The target is a DUF6265 domain-containing protein from the Bacteroidota/Chlorobiota group: MEDFDFNIFSWLTGQWEGIQGNGIYHEEWSAAGENKLTGNAYFINKGELSNPEKLTIVKGDEGVFYIAEVSHNSGPVSFRMSSANDNIFVFENPEHDFPKKIIYEKINENELTAVIEGDKKGKSKQVSFHLKKIH

The starting design is an 89-residue minibinder: QNVFENEGNKELREWVKEEVEEAAKKNGGKLTEEALVEVVEELAKDLGLPLAAFLGFIRQLLQEMEPELSEKEIEERMKKLEELVKKKQ

Folding the sequences together gives this model.
């Protein structure tokens, strides 16, 4: 990971949306320097926005990290990138209750799948967020 | 792509179904609207989704688990669920 080319994430910049449950999941990403992307995520239902989350992907001295921050009271949760290729990026935090793993898969320039995984009640669980680029 | 849209919602619906069915078995086969909201509330927190996102899945489950309910009865239960969800948000 020390020689990881952070520009491999350039495809992710933009605005992405997908249908989840009764509404639309929205996630957007912007470049914030050579080794950092910042993003925002939220849910849209009947025109109302909810569940805002601040997102960061950053390359630092100890690796590449996916950082999610739901609210200022709970603080950020960090997931270390454990594997990467041109199309699949895996971030893990085994100390987090759920999820323990976040996976981004680039389907093409305009489609991605984000997967969250973990264990609940001794059973493996995963949920996919299928997103299309809208801008 | 239909596969991507359907697969994500299917995974979520199946998880909701598992949690509701498990809780119902422990409580004699039926859950009140309050209990249904409590069951999905934990899922909502884990997934970073609002409770309102689960109302469609709950409706489908009521139709499936209690097929004797009339459409009017289901609508009455859904109205109560919507009120409860509003109170918790």

The site lies mostly on the target's strands, where F43, I116 and V127 offer nonpolar surface and Q126 and S128 offer hydrogen bonds. It also takes in target lysines K120, K121 and K125 and loop residues G21, N22, N51 and F98. The binder meets it with its first three helices and adjoining loops. All structures and binding outcomes here are computed, and none has been measured. Each mutant is made from the best design so far, and only improvements are carried forward.

The first mutant is F4L/G8E/E11F. In the binder's opening loop, F4 rests on target I107 and H130. In helix 1, G8 grazes the target, while E11 hydrogen-bonds to target Q126 and S128 and lies against V127. Once these replacements are in the sequence, predicted affinity is lower. L4 moves to target G21, E8 meets target H130, and F11 keeps only a packing contact with target Q126. Lost hydrogen bonds are a plausible cause, though the replacements are not separated here.

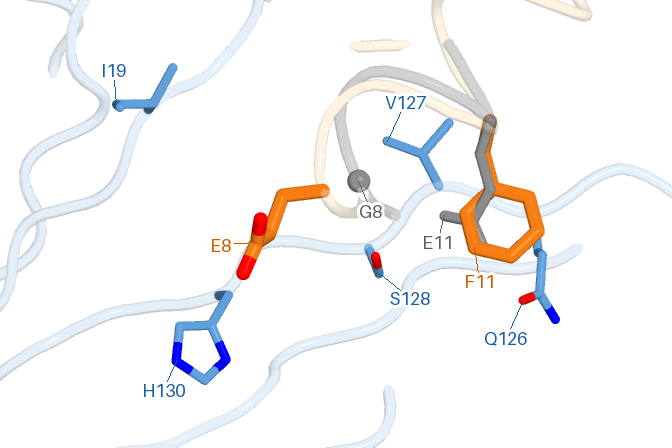
E11F and G8E near target I19, Q126, V127, S128 and H130, with old side chains in gray, new ones in orange and target residues in blue. Only one of the repeated predictions is pictured each time, with dashes for its possible hydrogen bonds; the text goes by what most predictions agree on, which may be fewer bonds.

A single change is made to the binder: E11F, replacing the glutamate that bonds to target Q126 and S128. The computed outcome is a large decline in binding. The ring leans on target Q126 but cannot make those hydrogen bonds, which probably explains the loss. The milder decline of the triple mutant suggests that its other replacements partly compensate.

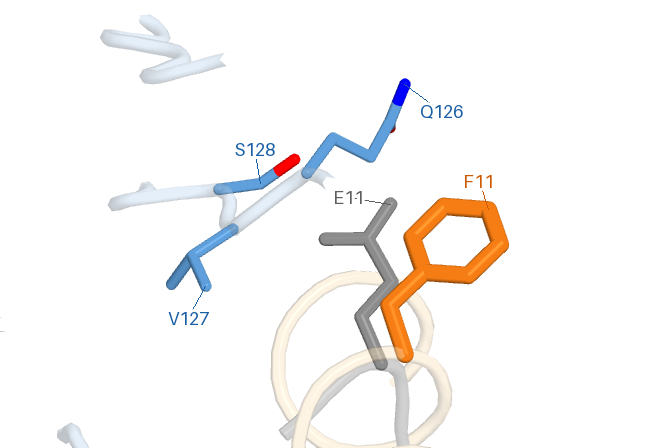
E11F beside target Q126, V127 and S128.

F54M alters a helix 3 residue with no lasting target contact. Our model suggests that it hinders recognition of the target. M54 only brushes target N22, while binder L49 gains a backbone hydrogen bond and F4 stops packing against target H130. The effect may be indirect, through the binder's own packing.

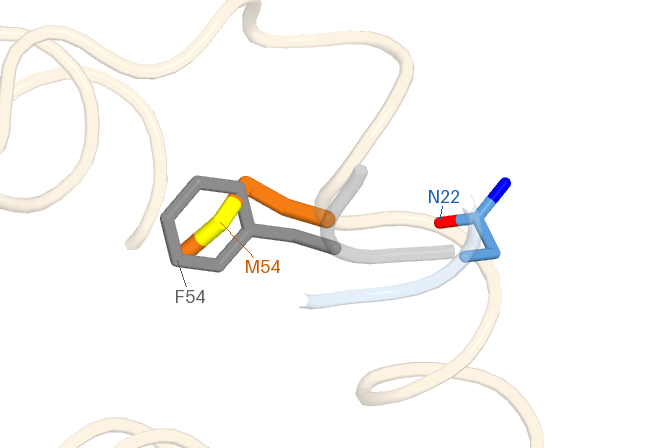
F54M beside target N22.

E19Q replaces a helix 1 glutamate that forms a salt bridge with target K121. Due to this replacement, the modelled interaction is undermined. Q19 still hydrogen-bonds to the lysine, but the binder shifts, and N9 and E11 lose their bonds to target G21 and Q126, respectively. Since glutamine is nearly the same size, the missing charge is the likely cause.

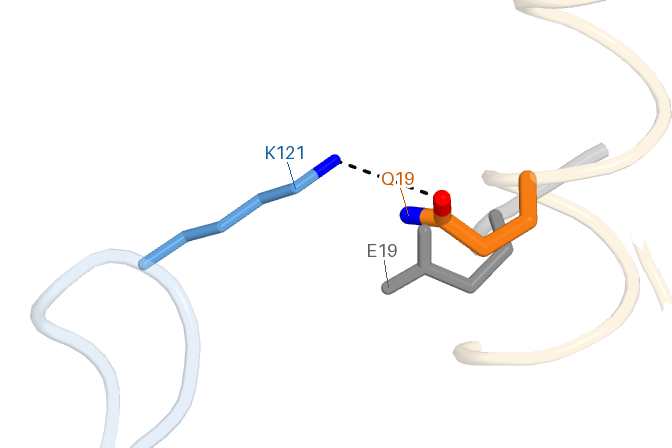
E19Q beside target K121.

In V16L/A52S/V85I, only A52 starts at the interface, where its backbone hydrogen-bonds to target N22. V16 sits in helix 1 and V85 in helix 4. The replacements are expected to make the binder superior to the best design so far, and all are carried forward. S52 lightly touches target N22 and N45, while L16 and I85 make no stable target contact. Elsewhere, binder N6 bonds to the backbone of target I19, L12 settles on target V127, and the L49 backbone bonds to target N51. The binder may be seated better, but no single replacement can take the credit.

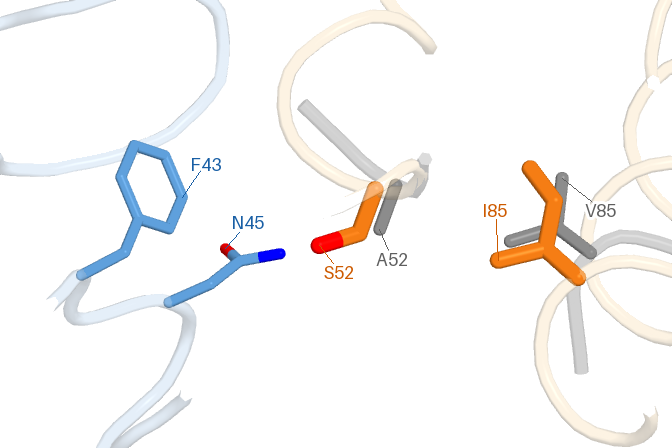
A52S and V85I, shown with target F43 and N45.

Q1K/L47F/Q89L changes both chain ends, which are clear of the target, and L47 in helix 2, which lies against target F98, I116 and V127. Versus the best design so far, this mutant is predicted to be a much weaker binder. F47 reaches the same residues, but E11 loses target Q126 and E22 loses target K121, which gains binder E42 as a partner. The bulkier ring may be nudging helix 1 out of place, although the terminal replacements could contribute.

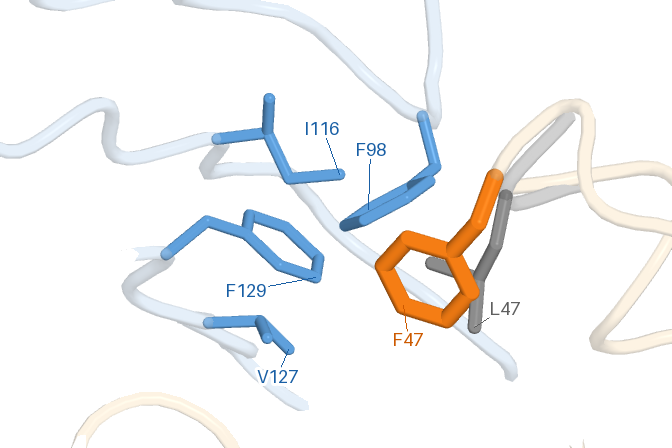
L47F among target F98, I116, V127 and F129.

E11Q neutralizes the glutamate that bonds to target Q126 and S128. With it in the sequence, computed affinity is about unchanged. Q11 keeps the hydrogen bonds, including that to the backbone of target S128, so this position appears to need polar bonding more than charge.

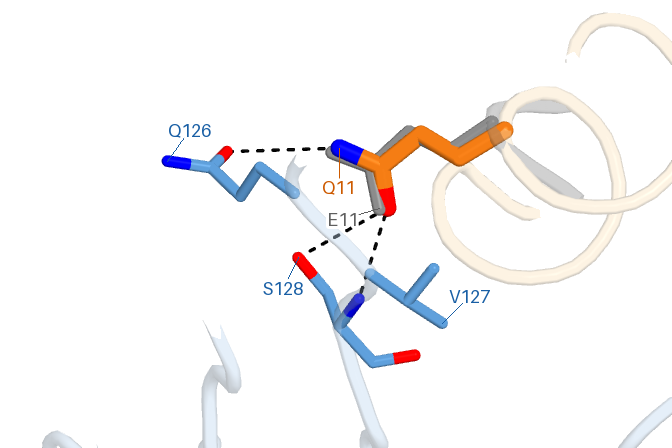
E11Q beside target Q126, V127 and S128.

L55V shortens a helix 3 residue that skims target N22. The predicted outcome is essentially no change in binding. The V55 backbone bonds to target N22, while binder N6 loses its bond to target I19. The gain and loss may cancel.

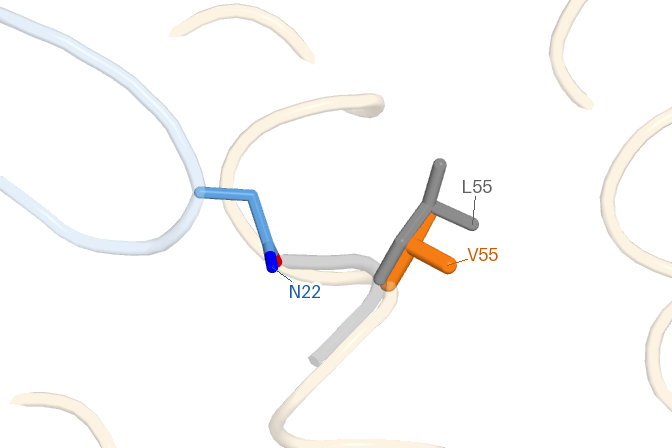
L55V beside target N22.

Q1Y/G8Q/P50L alters the free N-terminus, the lightly engaged G8, and a loop proline resting on target F43 and N51. The model suggests that this combination impairs recognition. Q8 meets target S128 and L50 meets target F98, as the binder shifts and loses hydrogen bonds from N6, N9 and E11. The proline's rigidity may help place the loop, but added bulk at position 8 could also be responsible.

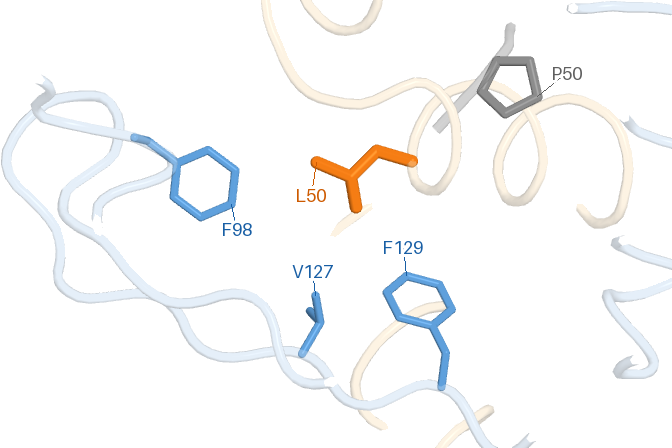
P50L with target F98, V127 and F129, the old binder laid onto the new pose.

E11K/E18N/L55F replaces the glutamate bonded to target Q126 and S128, another paired with target K125, and the leucine near target N22. With these replacements, the modelled interaction is severely undermined. No reliable binding arrangement emerges, so the new contacts are unknown. Removing acids and adding a lysine near a lysine-rich surface is plausibly unfavorable.

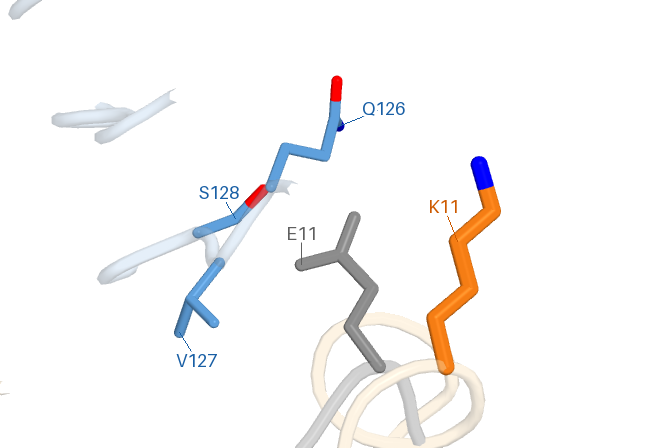
E11K laid onto the earlier design's pose, with target Q126, V127 and S128.

E19H puts histidine in place of a glutamate paired with target K121. It is expected to make the binder far inferior to the best design so far. H19 finds no consistent partner, and the binder shifts, breaking hydrogen bonds to target I19, G21 and Q126, although binder E42 picks up the lysine. As with E19Q, the salt bridge from position 19 seems to keep helix 1 in register.

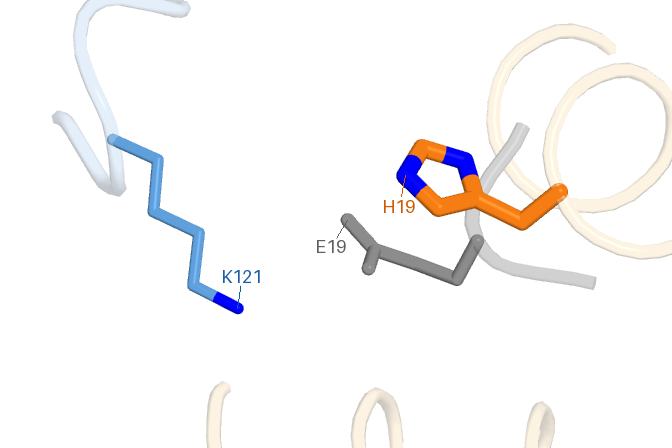
E19H beside target K121.

L47T puts a smaller, polar residue where leucine contacts target F98, I116 and V127. Versus the best design so far, the mutant is predicted to bind about equally well. T47 only grazes target I116, V127 and F129, but binder V3 and L49 gain contacts with target I19 and Q20, respectively, perhaps offsetting the looser fit.

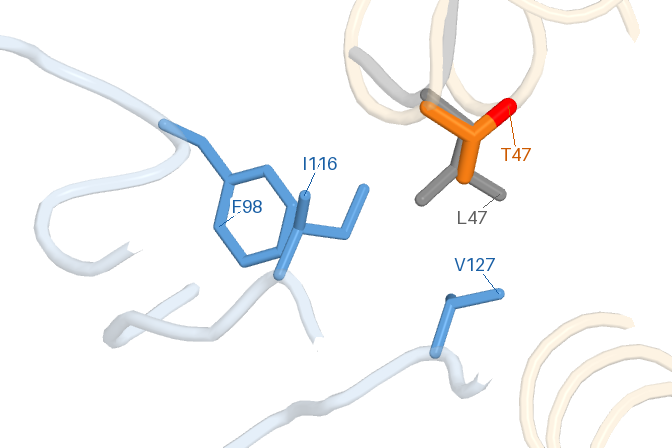
L47T among target F98, I116 and V127.

E22W removes the other helix 1 glutamate paired with target K121. Once it is in place, predicted affinity stays about the same. W22 does not engage the target, so this salt bridge appears dispensable while E19 remains.

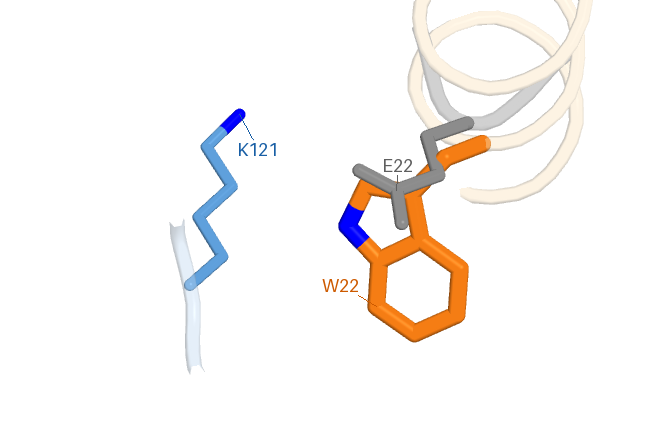
E22W beside target K121.

N6L/N9Q/E19N changes the asparagines bonded to the backbone of target I19 and G21, along with a glutamate paired with target K121. The computed outcome is a steep decline in binding. The binder cannot be placed with confidence. Losing the charge of E19 fits the earlier results, so the cost of the asparagine replacements remains unclear.

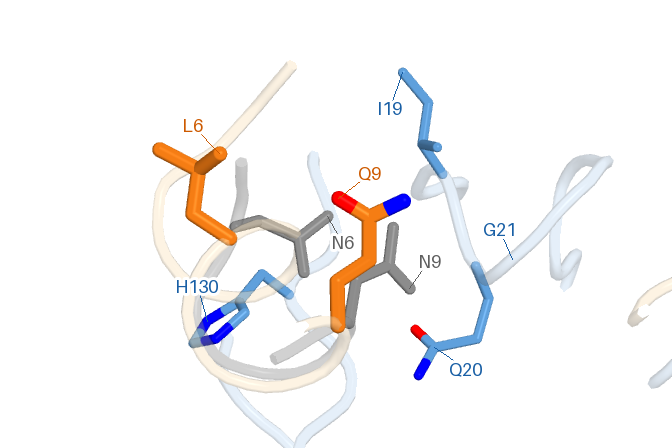
N9Q and N6L laid onto the earlier design's pose, with target I19, Q20, G21 and H130.

L47V trims the leucine lying against target F98, I116 and V127. Our model suggests that it enhances recognition, and it is carried forward. V47 gives up target F98 but retains I116 and V127, while binder D46 and L49 gain packing against target K120 and Q20, respectively. A smaller side chain may let helix 2 sit closer. That would fit the decline of the phenylalanine-containing mutant, and also the neutral result for threonine, which has valine's shape but brings a hydroxyl to a nonpolar patch.

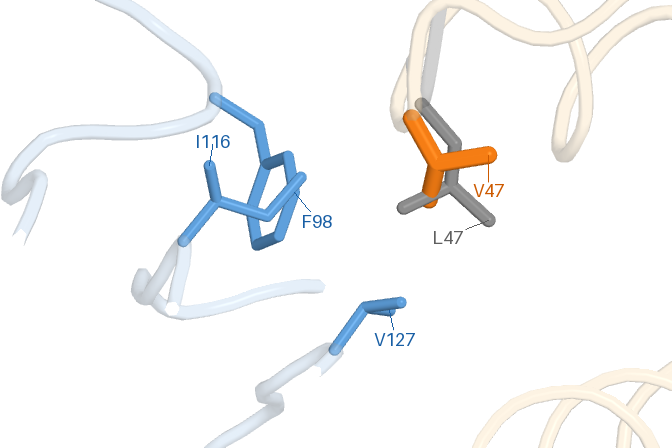
L47V among target F98, I116 and V127.

E11Q/R13Y/F57L changes the glutamate bonded to target Q126 and S128, a helix 1 arginine off the interface, and a helix 3 ring resting on target G21. The modelled interaction is largely undisturbed. Q11 again preserves the hydrogen bonds, while neither Y13 nor L57 holds a target contact. The ring's contribution may be small, unless another replacement masks its loss.

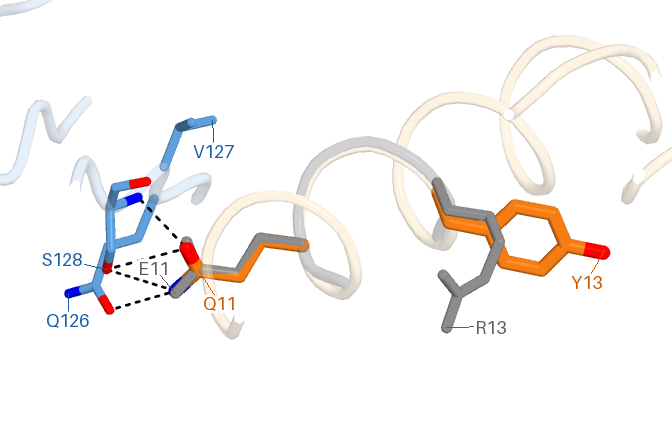
E11Q and R13Y, shown with target Q126, V127 and S128.

G8E/L12A/E22K lies wholly in helix 1, where G8 sits close to target Q20, S128 and H130, L12 contacts target Q20 and V127, and E22 pairs with target K121. Versus the best design so far, this mutant is predicted to be a far weaker binder. There is no dependable model of its contacts. Crowding at position 8, lost packing at 12 and charge repulsion at 22 are all possible causes.

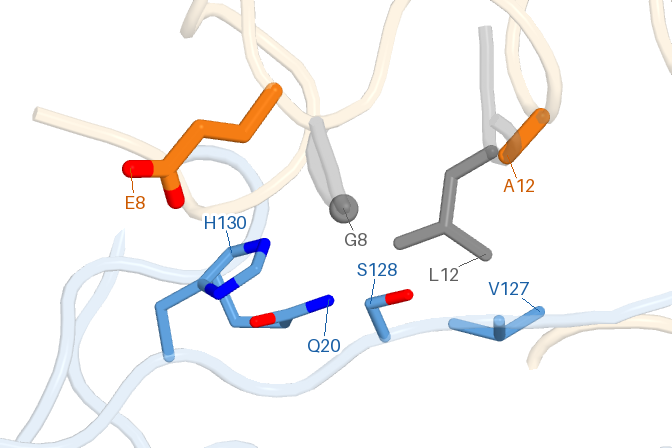
G8E and L12A laid onto the earlier design's pose, with target Q20, V127, S128 and H130.

The best design overall is V16L/L47V/A52S/V85I, which has a confidently modelled interface and is predicted to bind far better than the start: QNVFENEGNKELREWLKEEVEEAAKKNGGKLTEEALVEVVEELAKDVGLPLSAFLGFIRQLLQEMEPELSEKEIEERMKKLEELIKKKQ

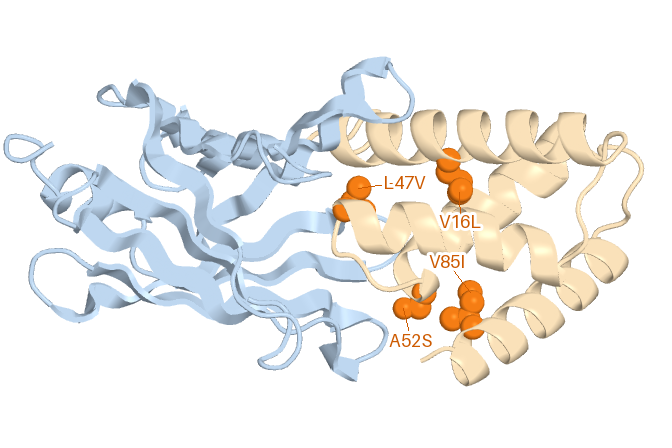
The final complex, with the target in pale blue, the binder in pale orange and side chains that differ from the start as orange spheres.

The predictions favor a binder whose helix 1 offers glutamate or glutamine at position 11 for target Q126 and S128, and glutamate at 19 for target K121. In helix 2, they favor a small nonpolar side chain at 47, with valine the best tried against target I116 and V127. Binder L16, S52 and I85 are supported only as a group.

The modelled interface also uses contacts never tested alone. Binder L12 and W15 cover target V127, E18 and D46 pair with target lysines, N6 and N9 bond to the target backbone, and the stretch from G48 to G56 meets target F43, N51 and N22. The predictions tolerate E22W and L55V. They argue against phenylalanine at 11, loss of the charge at 19 and methionine at 54, and, less certainly, against added bulk at 8 or 47, loss of P50, or new lysines on the binding face of helix 1.